# A minibinder for photosystem II extrinsic protein V

The target is photosystem II extrinsic protein V from Emiliania huxleyi.

Target sequence: LELDEDTRTVTLDGKGNTVVLSVEQIKRGKRLFNNACAICHVGGLTKTNPNVGLDVEALSLATPPRDNVSSLVSYLKDPMTYDGADSIAELHPSIKSADIFPKMRSLTDEDLFAISGHILVQPKVVNEKWGGGKIYY

Starting binder sequence: MKVKLGRFELDVGPSFVDILLKGKVIAEIYLDKDPEIILEKLERRKKRLEKRPDISPSETAAIIGKAAALLFKKLLQ

Here is the predicted structure of the unmutated complex.
């Protein structure tokens, strides 16, 4: 699937800045997402809690909002409850909990950036199928 | 399992309770083996909900109290 520059442009932070992801970053992010995240998040869902998928609406309504690269990277370093009140690193894969979740142990900041990029690009590519549709096997 | 309480819903998952208002999660409390940690988590949400101008103190007390009952029921199973 070819990705034009508009599709590869995602929100960087909560201040309105954007970043253009390279095709290589998006491919890297997809591979890493499938390896470390997809067991619970295939298709942008959250199998353990349908209330908090990875669709654009669910990300935007988290506290703080997660519909940007910076917030997603922060989440992958130290994951928080959807309301932002508690760390859930003992329950969710992250850099902070890599001793419990070893697939996180080798991930660099660039890897976390790539994973976050994949999450933000997917709704632009597959639209409502990301977080809102059937799970395809 | 969803439980309605006024204009709120509480969604009881395997290891958590989500409190929803208008279909949106406004609080999320995960189970812990230590009941004192559950109480600390509930207190943090109580304080955060008390700051919301769209939720009354009596509503906050009711939804936190119900979430507590649901969480401790799961702890004892």
């Amino acid at each position: 699937l070819e990705l034009d520059e508009d599709t590869r442009t995602v929100t960087l932070d909560g201040k309105g800045n954007t970043v253009v992801l390279s095709v290589e970053q998006i491919k890297r992010g997809k591979r890493l997402f499938n390896n470390a995240c997809a067991i619970c998040h295939v298709g942008g869902l959250t199998k353990t809690n349908p209330n908090v998928g990875l669709d654009v609406e669910a990300l935007s309504l988290a506290t703080p909002p997660r519909d940007n690269v910076s917030s997603l990277v922060s989440y992958l370093k130290d994951p928080m409850t959807y309301d932002g009140a508690d760390s859930i690193a003992e329950l969710h894969p992250s850099i902070k909990s890599a001793d419990i979740f070893p697939k996180m142990r080798s991930l660099t900041d660039e890897d976390l950036f790539a994973i976050s990029g994949h999450i933000l690009v997917q709704p632009k590519v597959v639209n409502e199928k990301w977080g809102g549709g059937k799970i395809y096997y | 399992m969803k439980v309605k309480l006024g204009r709120f819903e509480l969604d009881v998952g395997p290891s958590f309770v989500d409190i929803l208002l208008k279909g949106k999660v406004i609080a999320e409390i995960y189970l812990d083996k230590d009941p004192e940690i559950i109480l600390e988590k509930l207190e943090r949400r109580k304080k955060r909900l008390e700051k919301r101008p769209d939720i009354s103190p009596s509503e906050t007390a009711a939804i936190i109290g119900k979430a507590a009952a649901l969480l401790f029921k799961k702890l004892l199973q």

Every structure here is predicted, and every binding outcome is inferred from those structures rather than measured.

## The third strand and the target's asparagines

The first variant is Asp18Asn + Ala62Ser, and computed binding goes up. On the binder's third strand, residue 18 hydrogen-bonds to target Asn49 and Asn51 both before and after the change. An amide can donate as well as accept hydrogen bonds and carries no charge, which may suit these neutral partners. Residue 62, in the binder's second helix, makes no stable contact, while binder Arg48 gains a hydrogen bond to the backbone of target Gly84. This variant becomes the parent, the design on which further mutations are made.

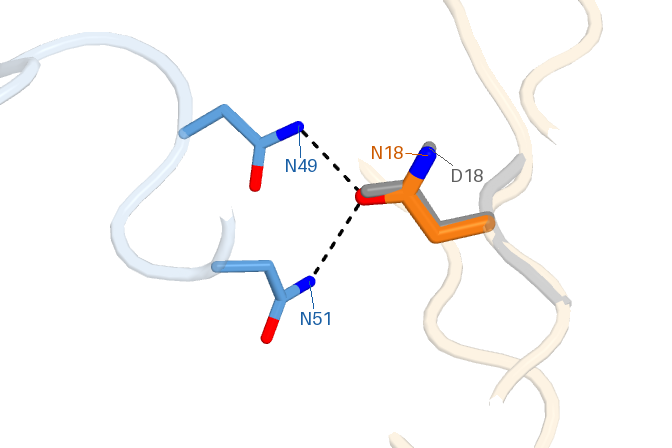
Asp18Asn beside target Asn49 and Asn51, with the old side chain gray, the new one orange and target residues blue. Only one of the repeated predictions is pictured each time, with dashes for its possible hydrogen bonds; some don't hold up in repeat predictions, and the text doesn't count them.

With Asn18Phe + Ala27Arg, computed binding falls steeply, and the parent stays. The complex cannot be modelled reliably, so the new contacts are unknown. Phenylalanine cannot replace the hydrogen bonds to target Asn49 and Asn51, and arginine adds bulk on the fourth strand, where alanine only grazes target Asp83. Either could be responsible.

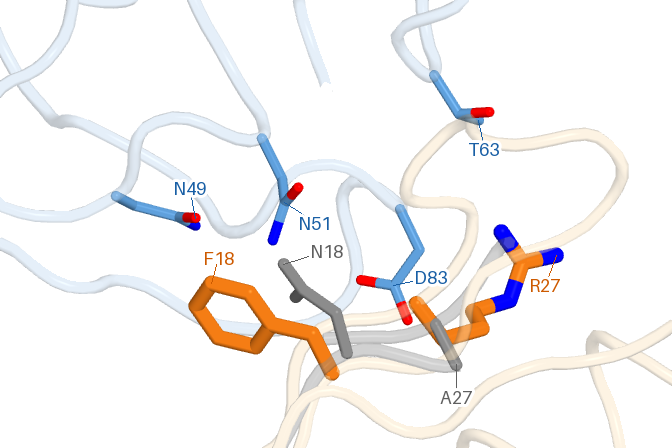
Asn18Phe + Ala27Arg with target Asn49, Asn51, Thr63 and Asp83.

Asn18Asp lowers computed binding and is dropped. The hydrogen bonds to the target's asparagines persist, and binder Lys24 gains contact with target Glu57, but binder Glu28 stops packing against target Tyr82 and binder Arg48 loses its bond to target Gly84. Because Ser62 remains, this reversal isolates the binder's position 18: asparagine is favored over aspartate, even with the same partners.

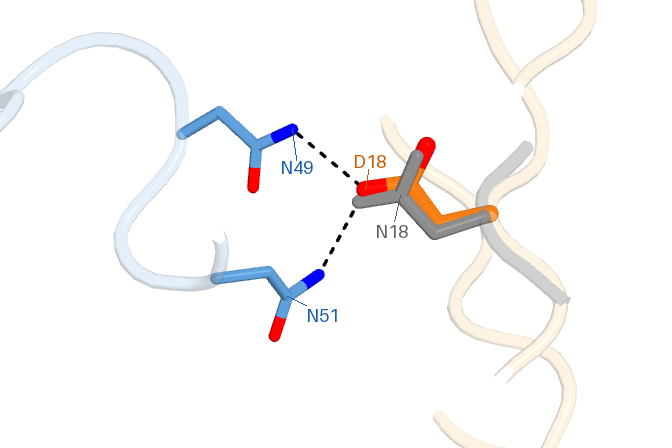
Asn18Asp next to target Asn49 and Asn51.

## The first helix and fourth strand around target Tyr82 to Ala85

Computed binding also goes down with Asn18Asp + Arg48Trp, so neither is kept. In the binder's first helix, Trp48 lies against target Gly84 and Ala85, giving up arginine's hydrogen bonds to the backbone of target Asp83 and Gly84. Binder Asp18 keeps the same partners, and binder residues 11 to 13 pick up contacts with target Tyr136. Since Asn18Asp is unfavorable alone, tryptophan's effect is unclear.

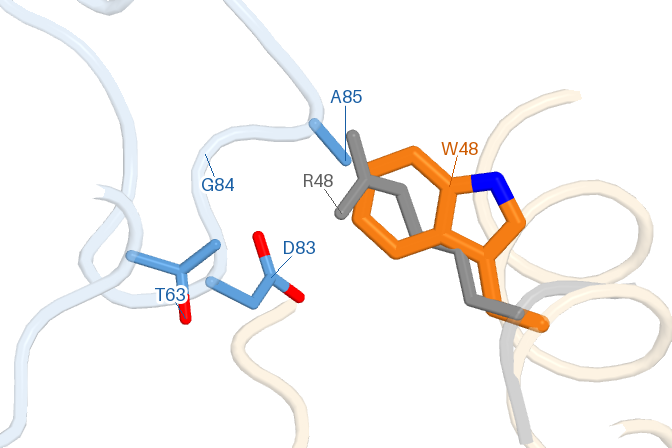
Arg48Trp with target Thr63, Asp83, Gly84 and Ala85.

Val25Leu sends computed binding far down and is discarded. On the fourth strand, valine fits against target Asn51 and Tyr82. Leucine keeps only the Tyr82 contact, and binder Asn18 loses its hydrogen bond to target Asn51. The site seems to need valine's short, beta-branched shape: similar hydrophobicity does not make side chains interchangeable.

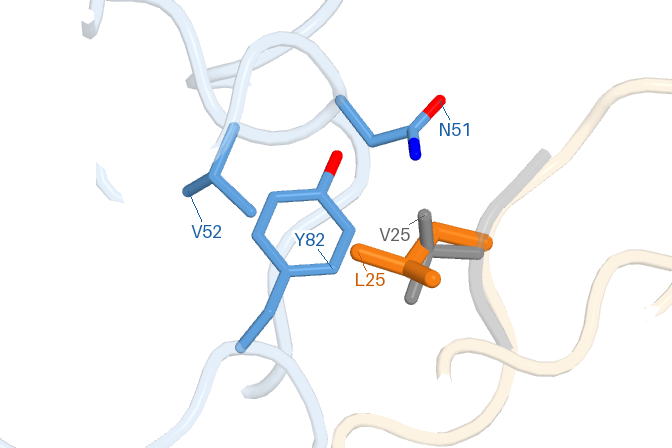
Val25Leu among target Asn51, Val52 and Tyr82.

Arg48Leu raises computed binding and gives the next parent. Arginine's hydrogen bonds to the target backbone and its contact with target Ala85 give way to leucine packing against target Asp83. Exposed hydrogen bonds compete with water, so a compact, less flexible nonpolar side chain may be worth more here.

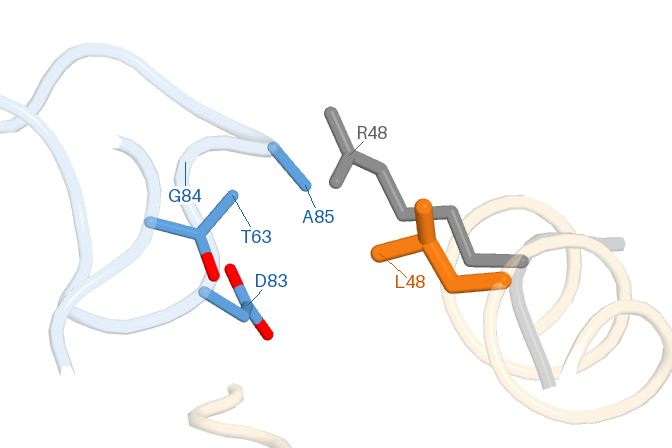
Arg48Leu with target Thr63, Asp83, Gly84 and Ala85.

## The fourth strand and the binder's loops

Lys33Pro leaves computed binding about the same and is not carried forward. Neither residue at this loop position makes lasting contact with the target.

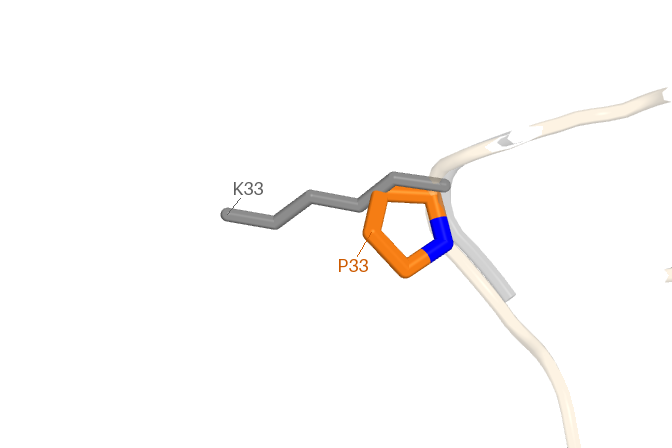
Lys33Pro, with no target residue near enough to draw.

For Ile26Asn + Glu28His, computed binding drops sharply, and the parent stands. Binder His28 retains glutamate's contacts with target Asn49, Thr81, Tyr82 and Asp83, and binder residue 26 still only brushes Asp83. Elsewhere, contacts form with target Tyr136 and Asp86, but binder Asn18 loses its bond to target Asn51 and binder Leu48 leaves target Asp83. A polar residue replacing isoleucine might unsettle the binder's own packing, though the contacts single out neither mutation.

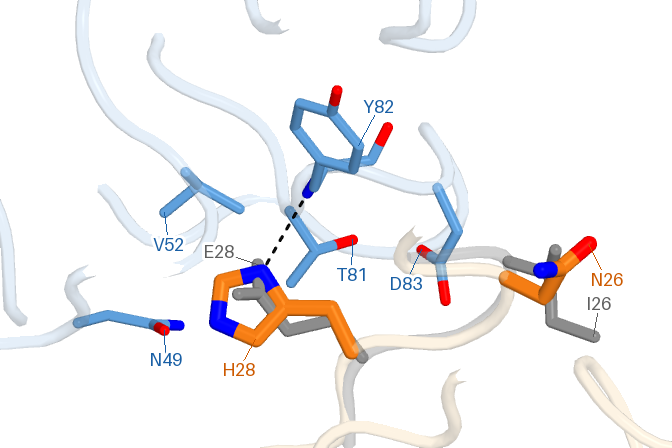
Ile26Asn + Glu28His with target Asn49, Val52, Thr81, Tyr82 and Asp83.

Ala27Leu + Leu76Ala holds computed binding roughly level, so the parent is unchanged. Binder Leu27 rests against target Asp83, which alanine hardly reaches, while position 76 in the second helix stays off the interface. Further packing appears against target Asn51, Glu57 and Asp86, without net benefit.

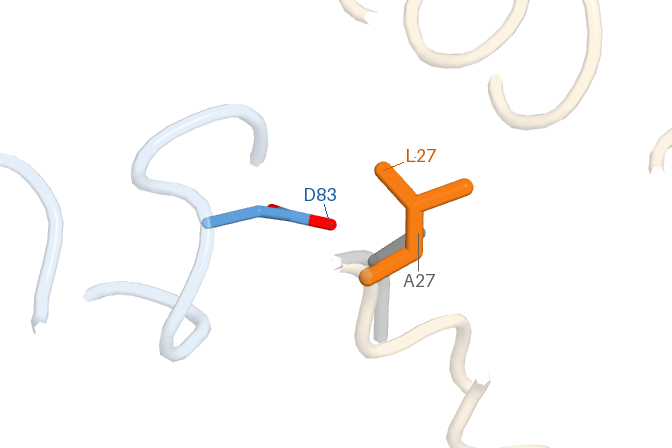
Ala27Leu, from the pair with Leu76Ala, beside target Asp83.

On its own, Ala27Leu again leaves computed binding essentially unchanged and is set aside. The same contact with target Asp83 forms, so Leu76Ala is unlikely to be hiding a gain in the preceding variant.

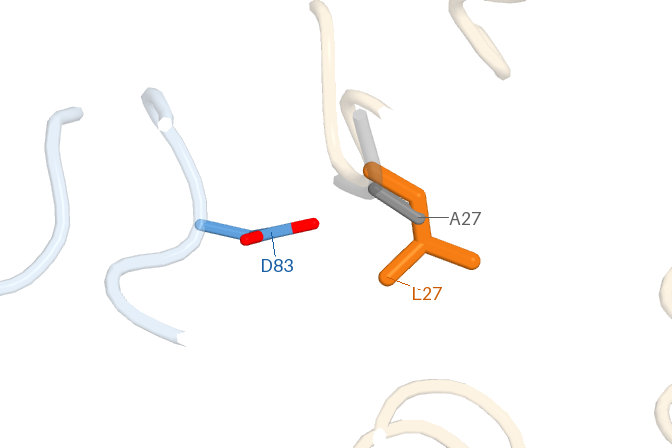
Ala27Leu alone, beside target Asp83.

With Ser15Asn + Ala27Leu, computed binding goes up, and both mutations enter the parent. Binder Leu27 meets target Asp83 as before, and Asn15, in a binder loop, lightly touches target Leu91, where serine has no stable contact. Since Ala27Leu alone is neutral, Asn15 appears to make the difference, at least alongside leucine. So faint a contact does not explain why.

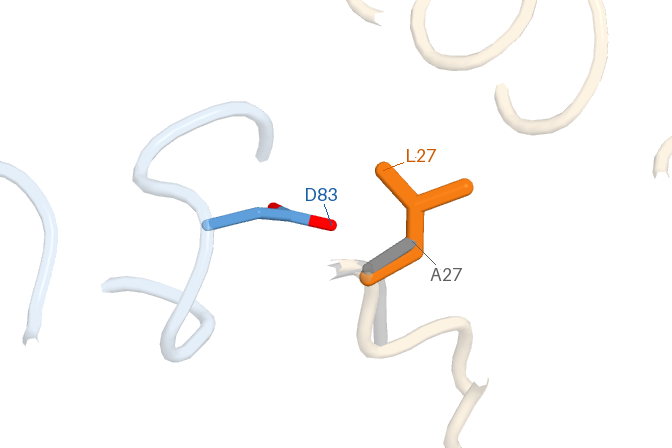
Ala27Leu, from the pair with Ser15Asn, beside target Asp83.

## The sheet facing target Asn49 and Asn51

Asn18Ser + Leu27Glu brings a large fall in computed binding and is rejected. No trustworthy bound arrangement emerges. Serine may be too short to bridge target Asn49 and Asn51, and glutamate may be repelled by target Asp83, but these effects cannot be separated.

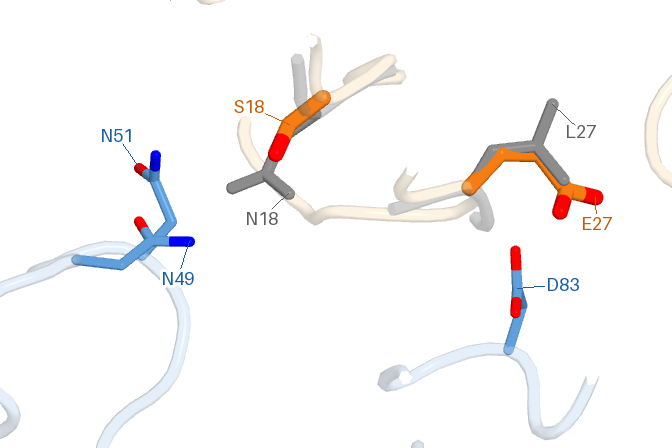
Asn18Ser + Leu27Glu with target Asn49, Asn51 and Asp83.

Computed binding hardly moves with Gly13Val + Phe16Asn, which is not adopted. Binder Val13 adds packing against target Asn49, while binder residue 16 trades packing for a hydrogen bond to that same residue. Binder Asp11 and Asn18 now pack against target Asn51, and Asn18 loses its hydrogen bond there. That loss is tolerable here, so it may not by itself explain the earlier steep drops.

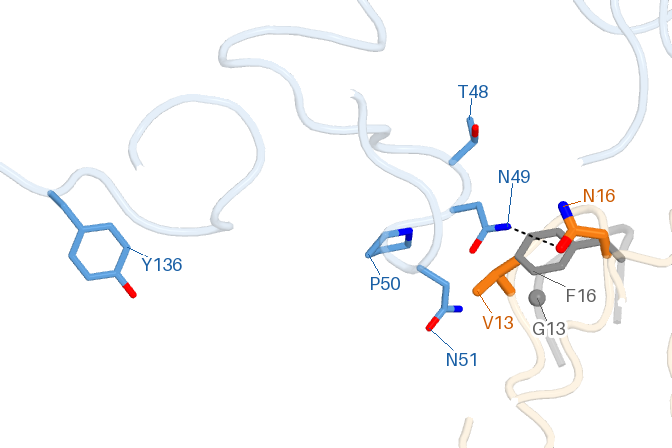
Gly13Val + Phe16Asn with target Thr48, Asn49, Pro50, Asn51 and Tyr136.

Asp11Arg + Phe16Arg likewise leaves computed binding about level, and the parent is retained. On the binder's second strand, Arg11 keeps a hydrogen bond to target Asn51 but loses contact with target Tyr136. Binder Arg16 still packs against target Asn49 and adds hydrogen bonds to it and to the backbone of target Thr48. The cost of shedding water and ordering long side chains may offset these additions.

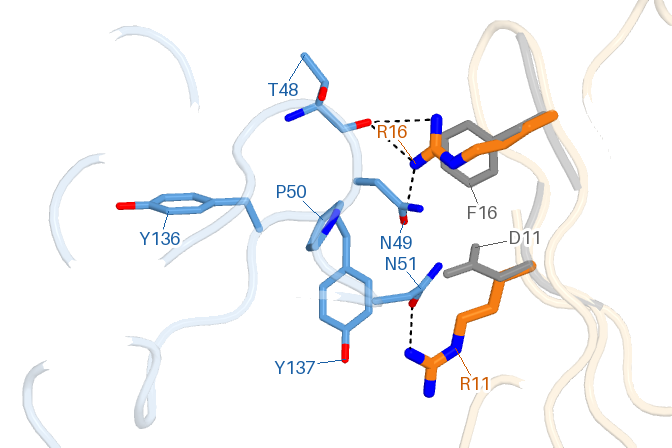
Asp11Arg + Phe16Arg with target Thr48, Asn49, Pro50, Asn51, Tyr136 and Tyr137.

## The whole interface

The best design carries Ser15Asn + Asp18Asn + Ala27Leu + Arg48Leu + Ala62Ser, and its computed binding is far above that of the starting binder.

Final binder sequence: MKVKLGRFELDVGPNFVNILLKGKVILEIYLDKDPEIILEKLERRKKLLEKRPDISPSETASIIGKAAALLFKKLLQ

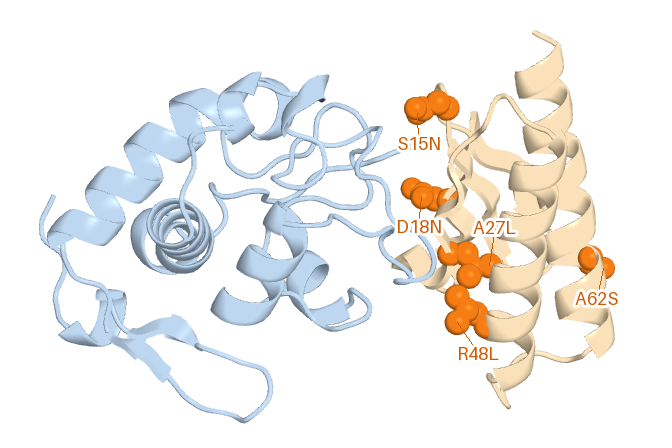
The final complex, with the target pale blue, the binder pale orange and side chains that differ from the start as orange spheres.

The predictions favor a binder that engages two target loops. At the loop bearing target Asn49 and Asn51, they favor a neutral amide at binder position 18 and a compact valine at 25, which also contacts target Val52 and Tyr82. At the loop around target Asp83, they favor leucine at binder position 48. Leucine at binder position 27 is tolerated alone and favorable when paired with Asn15.

Other binder residues support the modelled interface, though none is tested alone. Glu28 hydrogen-bonds to both loops, Tyr30 packs against target Thr81, Ile88 and Leu91, Arg44 and Arg45 supply positive charge to the acidic patch of target Asp83 and Asp86, and Lys24 pairs with target Glu57.

Binder positions 11, 13, 16, 33 and 76 tolerate the changes tried. The predictions argue against aspartate at 18, leucine at 25, and the pairs Asn18Phe + Ala27Arg, Asn18Ser + Leu27Glu and Ile26Asn + Glu28His.